A leucine on a helix of 7,8-dihydroneopterin aldolase from Cyanobacteriota offers a nonpolar knob for a binder to fit around. Nearby, the target presents a tyrosine and a tryptophan on strands, and a proline-rich loop with backbone groups available for hydrogen bonding.

The target sequence is: MTHKVYSRIILLTIITIEPRFCLNISIQAITEMDFIEVSGIRCYGYTGYLPEEQVLGQWFEVDLILGVDLKDAGISDNLDDTSDYRQAIAIVKNHIKTTKVALIEKLTEMIAQEILSLPNVNHVRIRLTKLAPPIPDFPGNITIDITRKKD

The starting design, a helical minibinder of 91 residues, is: MSERRKRLIKEIGEYFAAFITGEAKSYEGAIRKILKNMDEAFEGEEYERLLTRIIKVLKAQLREERDPEHRRMLRKFIELLEERLDRVRRQ

This is the structural model for those sequences.
Amino acid sequence: MTHKVYSRIILLTIITIEPRFCLNISIQAITEMDFIEVSGIRCYGYTGYLPEEQVLGQWFEVDLILGVDLKDAGISDNLDDTSDYRQAIAIVKNHIKTTKVALIEKLTEMIAQEILSLPNVNHVRIRLTKLAPPIPDFPGNITIDITRKKD
Amino acid sequence: MSERRKRLIKEIGEYFAAFITGEAKSYEGAIRKILKNMDEAFEGEEYERLLTRIIKVLKAQLREERDPEHRRMLRKFIELLEERLDRVRRQ
């Protein structure tokens, strides 16, 4: 079994109300989640705690994994039946360009919540990377990696 | 902080963003204006921190920049900033 199938099976065993066929139908309807991976979204922004970060800005890189159902689009070949990852990309770019908060944790949370407001997106994992962190003698990056789902 | 200094700092940020994103009308013009405003608005330890920060951001950009003209201007800007950083540190 794949990783996503294990997670769905564990969730469904908690939602047992009727022991006959009702649970089996619910498990199959719920356990199928597909993913769209969007990587390499690069946008310039001003989120940062230090005054130098807020004045100068820096590049951010964002990777998304969107939890969706691709079955209808795969059958119909109709754009209206897929989740519009272009909207998710636009949400990321707009927040990075326009949102001025101190913490990348807050920025990433705001992005996640707006992406979850999109139709047919039930789950999102966001990796947001600060490419020039203001840490002395540190040539590396800082990445916030969060996962959120619709309630 | 004086109103003039606030204006100089705001301009530094605007020209720097235009330079780094490739949207500047003239890369050399942006560099000149940034350096002029920085030299006027900053000194000492505060200037050292700003110079160190800008150099870090530009070097990060240079690692991924593919446009030959922008790469050339990034290298020139870094060189001019490193000369300033050396001068500030010797004082």

Every structure and every effect on binding described here is computed rather than measured.

The leucine is target Leu56. At the start it is surrounded by Phe16 from the binder's first helix and by Leu50, Arg53 and Ile54 from its third. The first helix also covers target Tyr44, Val55 and Trp59, while the third makes polar contacts with target Arg42, Glu52, Trp59 and the loop. Each candidate is made from the best design so far, called the baseline, and compared with it.

The first candidate carries Leu58→Ala, and the modelled interaction gets much stronger. Neither side chain at this third-helix position keeps in contact with the target, so the contacts do not explain the gain. The smaller residue may let the binder's own helices settle into a more suitable arrangement. Ala58 enters the baseline.

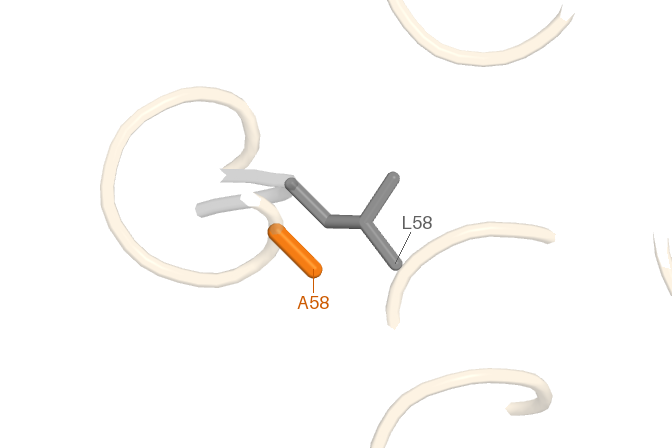
Leu58→Ala, with the old side chain in gray and the new in orange; target residues, blue in close-ups, are too distant to appear here. Each close-up shows one of several predicted models, with close polar atoms joined by dashes; a bond that most other predictions lack is treated as absent in the text.

Phe16→Gln + Glu64→Val is predicted to destabilize the complex severely. In the baseline, binder Phe16 rests against target Leu56, and Glu64 on the third helix forms a salt bridge with target Arg42. The candidate gives up both the ring and the negative charge, and it cannot be placed reliably on the target. Either change, or both, could be responsible.

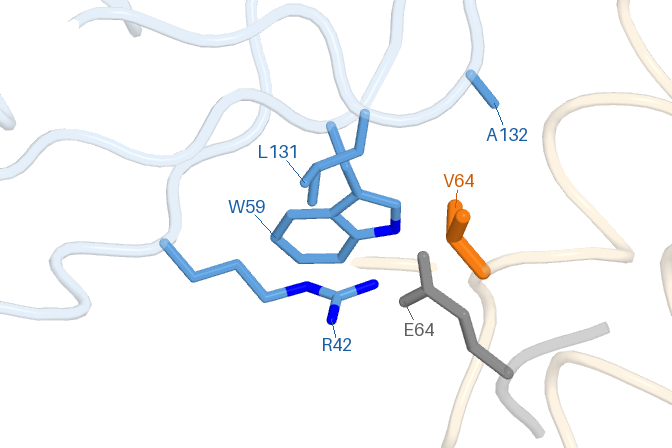
Glu64→Val, shown with target Arg42, Trp59, Leu131 and Ala132.

With Gln61→Val, computed binding goes down sharply. The glutamine, on the binder's third helix, hydrogen-bonds to target Trp59, whereas the valine candidate has no dependable bound arrangement. Valine has no polar side-chain group, and its branching near the backbone is less favorable in a helix. Both properties may contribute.

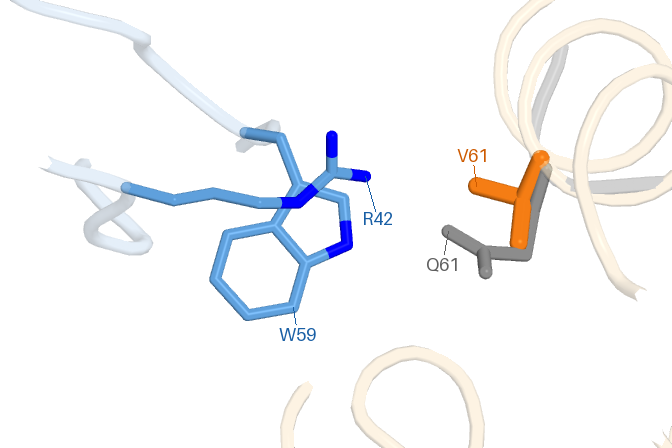
Gln61→Val, overlaid on the baseline's pose beside target Arg42 and Trp59.

Phe16→Met is predicted to be very harmful. The first-helix ring that lies against target Leu56 becomes a flexible chain, and the binder's position on the target becomes uncertain. Since methionine is also nonpolar, hydrophobic character alone seems insufficient at this position in this baseline.

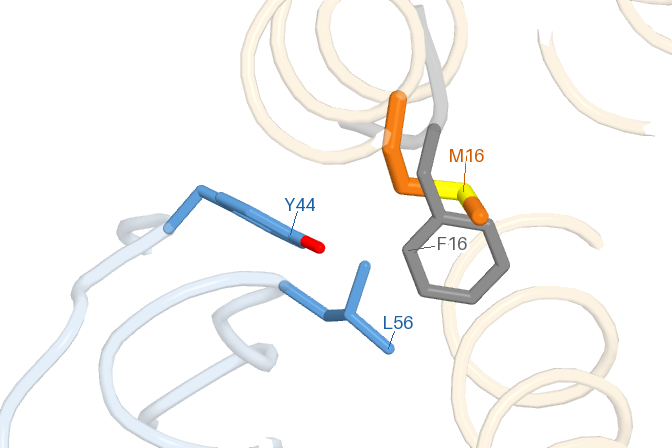
Phe16→Met, with target Tyr44 and Leu56.

The next candidate, Ile12→Phe, makes the modelled interaction much weaker. The isoleucine, on the binder's first helix, only grazes target Val55 and Leu56, while phenylalanine packs against both. More contact need not mean a better fit: the bulky ring may disturb how neighboring binder residues sit around the target helix.

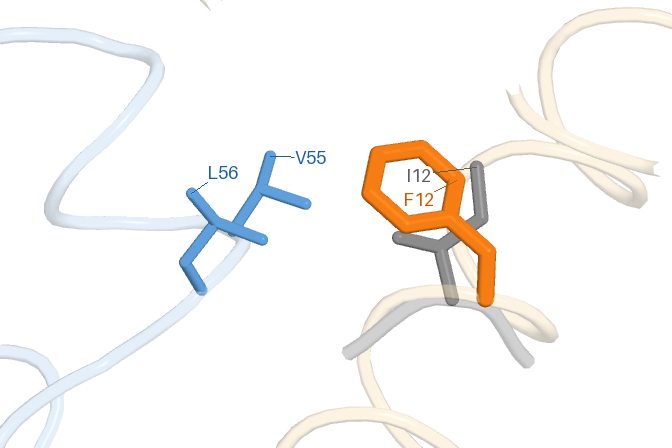
Ile12→Phe, next to target Val55 and Leu56.

Val57→Met lowers computed binding. On the binder's third helix, valine lies at the edge of contact with target Gly57 and Ala132. Methionine reaches target Leu56 and Gln58 instead. Holding a long, flexible side chain in place may cost more than this packing returns.

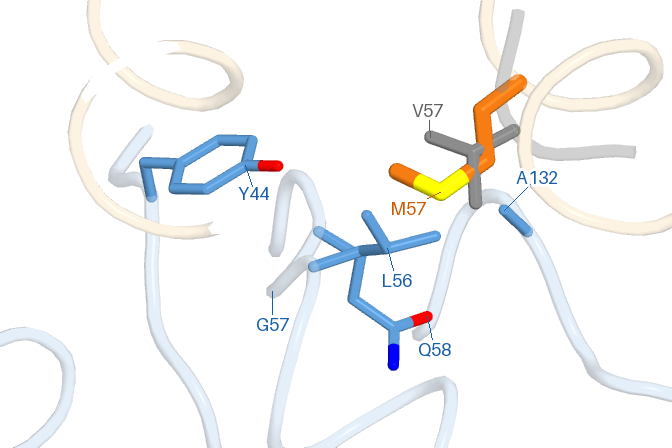
Val57→Met, among target Tyr44, Leu56, Gly57, Gln58 and Ala132.

Ala58→Leu + Asp86→Glu is predicted to be harmful. Neither binder position, on the third and fourth helices respectively, has a lasting contact with the target before or after. The return of leucine is the likelier cause, given the earlier result at position 58 alone, but the effect of Glu86 is not tested separately.

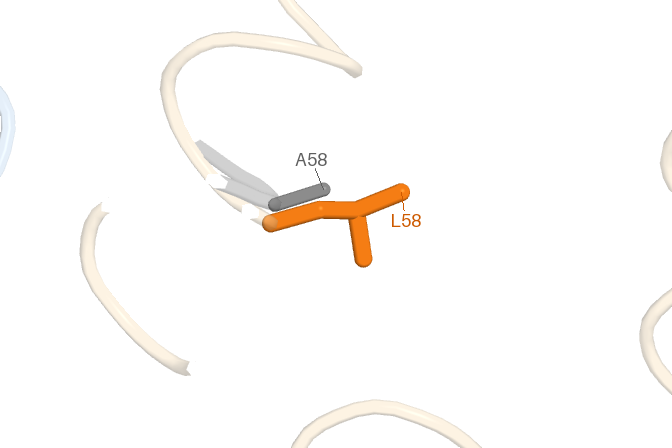
Ala58→Leu, with no target residue near enough to be drawn.

Ala60→Arg is predicted to stabilize the complex. The alanine, on the binder's third helix, scarcely reaches target Leu131 and Ala132. Arginine hydrogen-bonds to the backbone of target Leu131 and Gly140, and also to Asn141. Its length and its hydrogen-bond donors appear well suited to a loop with accessible oxygen atoms. Although the salt bridge between binder Arg49 and target Glu52 is lost, the balance is favorable, and Arg60 joins Ala58 in the baseline.

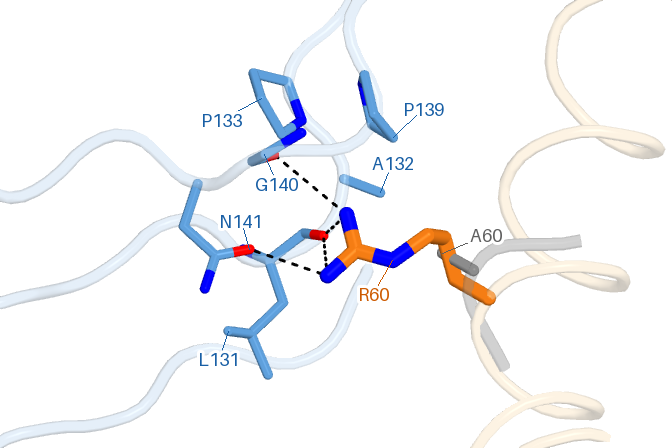
Ala60→Arg, beside target loop residues including Leu131, Ala132, Gly140 and Asn141.

Val57→Leu leaves computed binding about the same. Binder Val57 brushes target Tyr44, Gly57 and Ala132, while leucine settles against target Leu56. Hydrogen bonds appear between the backbone of binder Gly13 and target Tyr46, and between binder Arg53 and target Gln58. However, Arg53 stops packing against target Ala132, and binder Arg63 loses its bond to the backbone of target Pro139. The gains and losses seem to cancel, and the baseline keeps valine.

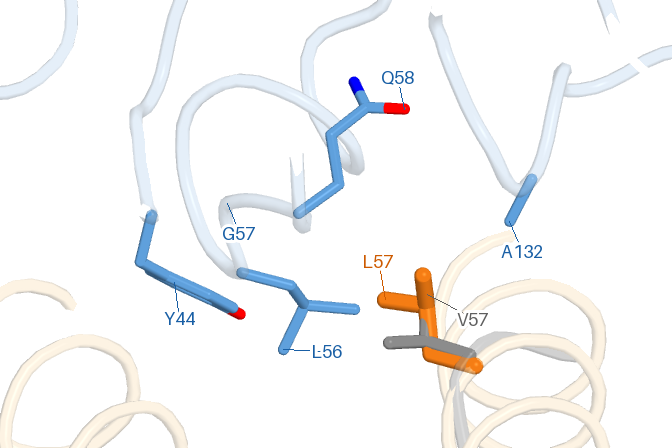
Val57→Leu, with target Tyr44, Leu56, Gly57, Gln58 and Ala132.

After Arg53→Pro, the modelled interaction is far weaker. Binder Arg53 lies against target Glu52, Leu56 and Ala132 and hydrogen-bonds to the Ala132 backbone, linking the target's helix and loop. With proline, no convincing complex emerges. Proline lacks arginine's reach and has no backbone amide hydrogen, so it probably distorts the third helix as well as removing these contacts.

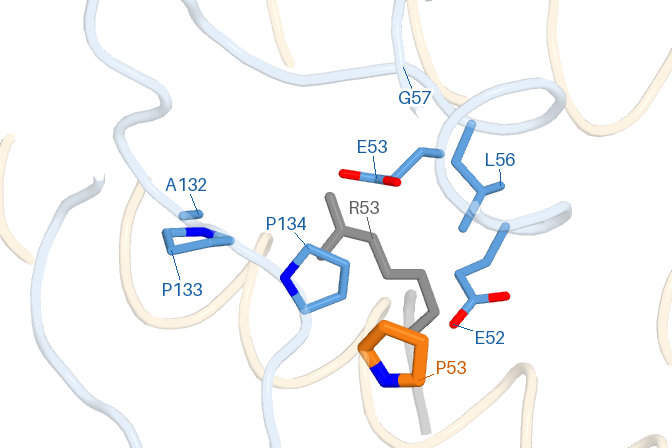
Arg53→Pro, with target residues including Glu52, Leu56, Ala132 and Pro134.

Ile54→Asn also sends computed binding steeply down. The third-helix isoleucine forms part of the nonpolar rim around target Leu56, and the asparagine candidate has no well-defined placement. A plausible reason is that an amide here would lose contact with water without finding a hydrogen-bond partner in the leucine side chain.

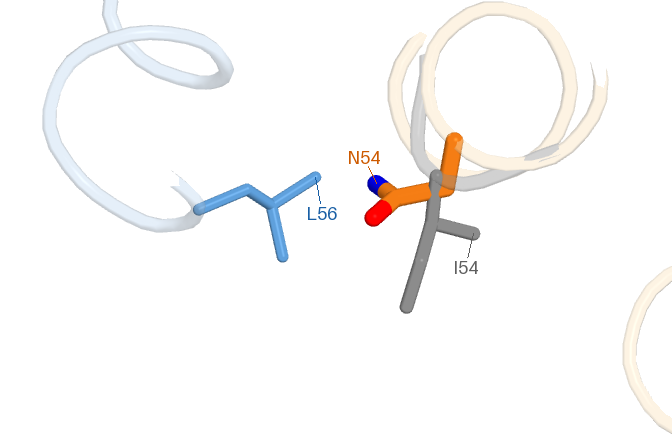
Ile54→Asn, overlaid on the baseline's pose next to target Leu56.

At the same two positions, Arg53→Tyr + Ile54→Ala is predicted to be helpful. Binder Tyr53 keeps arginine's contacts with target Glu52, Leu56 and Ala132, including the backbone hydrogen bond. It adds packing against target Glu53 and Pro134 and a hydrogen bond to Gln58, while binder Ala54 only skims Leu56. A broad ring with a polar tip seems to suit this mixed surface, and alanine may make room for it, though neither change can be credited alone.

Elsewhere, the backbone of binder Gly13 bonds to target Tyr46, binder Leu50 meets target Val55, and binder Lys56 leans on target Pro133. Binder Ile20 loses its packing with target Trp59, and Arg60 its bond to the target's Gly140 backbone. Both changes are carried into the baseline.

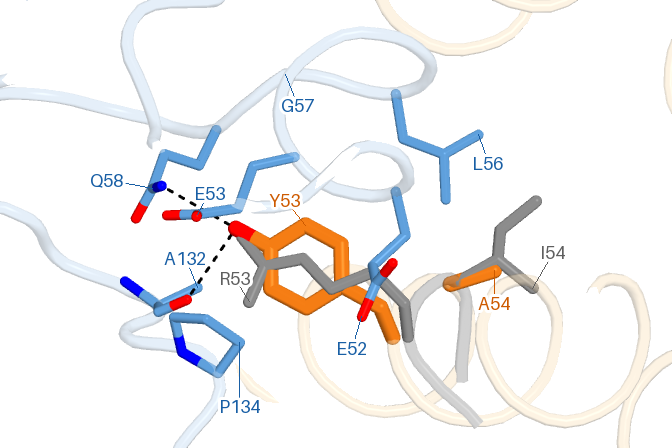
Arg53→Tyr + Ile54→Ala, with target residues including Glu52, Glu53, Leu56, Gln58, Ala132 and Pro134.

Ile20→Leu + Ala54→Ile weakens the modelled interaction. On the binder's first helix, Leu20 covers target Tyr44 as isoleucine does, and the restored Ile54 again presses against target Leu56. Binder Arg60 gains bonds to the backbone of target Pro139 and Gly140, while binder Lys56 no longer packs against target Pro133. These contacts do not readily explain the decline. Isoleucine may crowd the neighboring Tyr53, or leucine may fit position 20 less well.

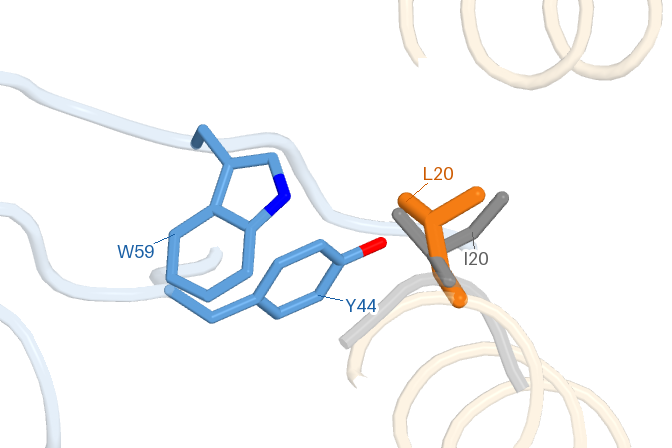
Ile20→Leu, beside target Tyr44 and Trp59.

Phe16→Asn is predicted to be harmless, with essentially no net effect. Like phenylalanine, the asparagine touches target Leu56, and it adds hydrogen bonds to that residue's backbone and to target Tyr44. Binder Ile12 now rests on target Val55, while binder Arg60 comes near the like charge of target Arg42. The new hydrogen bonds, which methionine could not donate, may compensate for the missing ring, although methionine is tested in a different baseline. Phe16 is retained.

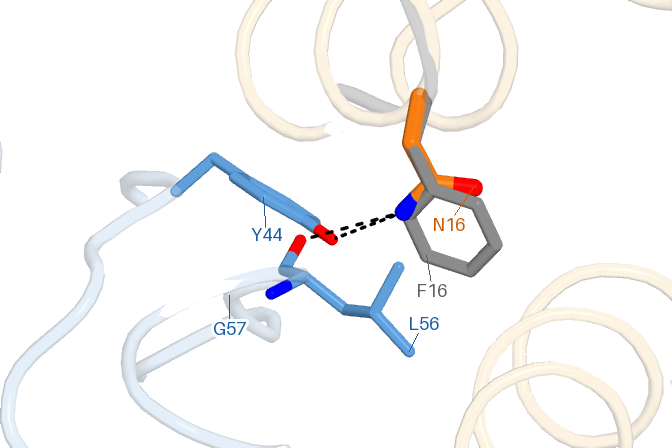
Phe16→Asn, with target Tyr44, Leu56 and Gly57.

With Lys56→Asn + Gln61→Phe, both on the third helix, computed binding goes down. Binder Lys56 hydrogen-bonds to the backbone of target Pro133, Ile135 and Phe138, whereas the shorter asparagine bonds to that of Ala132 and Pro133. Binder Phe61 packs against target Trp59 in place of glutamine's hydrogen bond. Binder Tyr53 trades its contacts with target Ala132 for a bond to the Gly57 backbone, and binder Met38 and Arg60 gain packing against target Leu56 and Ala132, respectively. Reduced reach along the loop, the lost bond to Trp59, or both may account for the result, and neither change is kept.

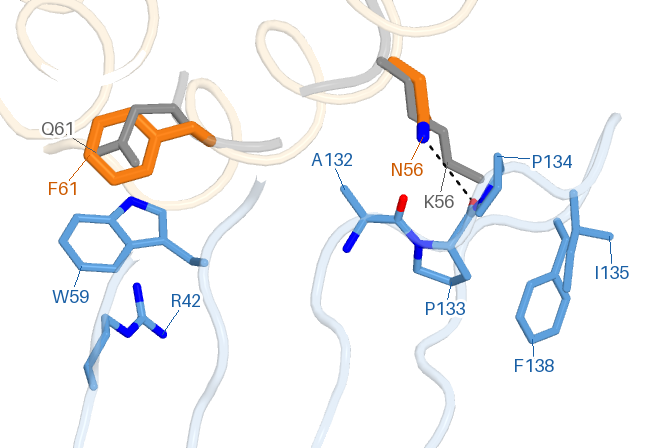
Lys56→Asn + Gln61→Phe, with target residues including Trp59, Ala132, Pro133, Ile135 and Phe138.

The best design of the series carries Arg53→Tyr + Ile54→Ala + Leu58→Ala + Ala60→Arg. Its interface is predicted with confidence, and its modelled interaction is much stronger than that of the starting design.

Its sequence is: MSERRKRLIKEIGEYFAAFITGEAKSYEGAIRKILKNMDEAFEGEEYERLLTYAIKVAKRQLREERDPEHRRMLRKFIELLEERLDRVRRQ

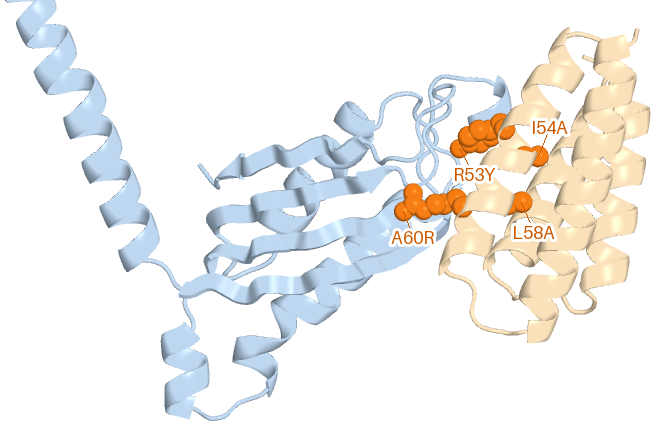
The whole final complex, with the target in pale blue, the binder in pale orange and the side chains that differ from the start as orange spheres.

For this target, the predictions favor a binder that surrounds Leu56 with closely fitted side chains and reaches the loop with long hydrogen-bond donors. Binder Phe16, Leu50 and Tyr53 enclose the leucine, with tyrosine at 53 and alanine at 54 the best pairing tried. Position 16 also accepts a hydrogen-bonding asparagine in the final background. Binder Lys56 and Arg60 engage the loop backbone, joined by Arg63.

Over the target's strands, the favored design keeps binder Ala17, Ile20 and Thr21 against Tyr44, a glutamine at 61 bonded to Trp59, and a glutamate at 64 paired with Arg42, though of these only Gln61 is tested alone. Away from direct contact, alanine is preferred to leucine at binder position 58. The predictions argue against proline at 53, asparagine at 54, valine at 61, phenylalanine at 12 and methionine at 16 or 57, even where such a change adds packing against the target.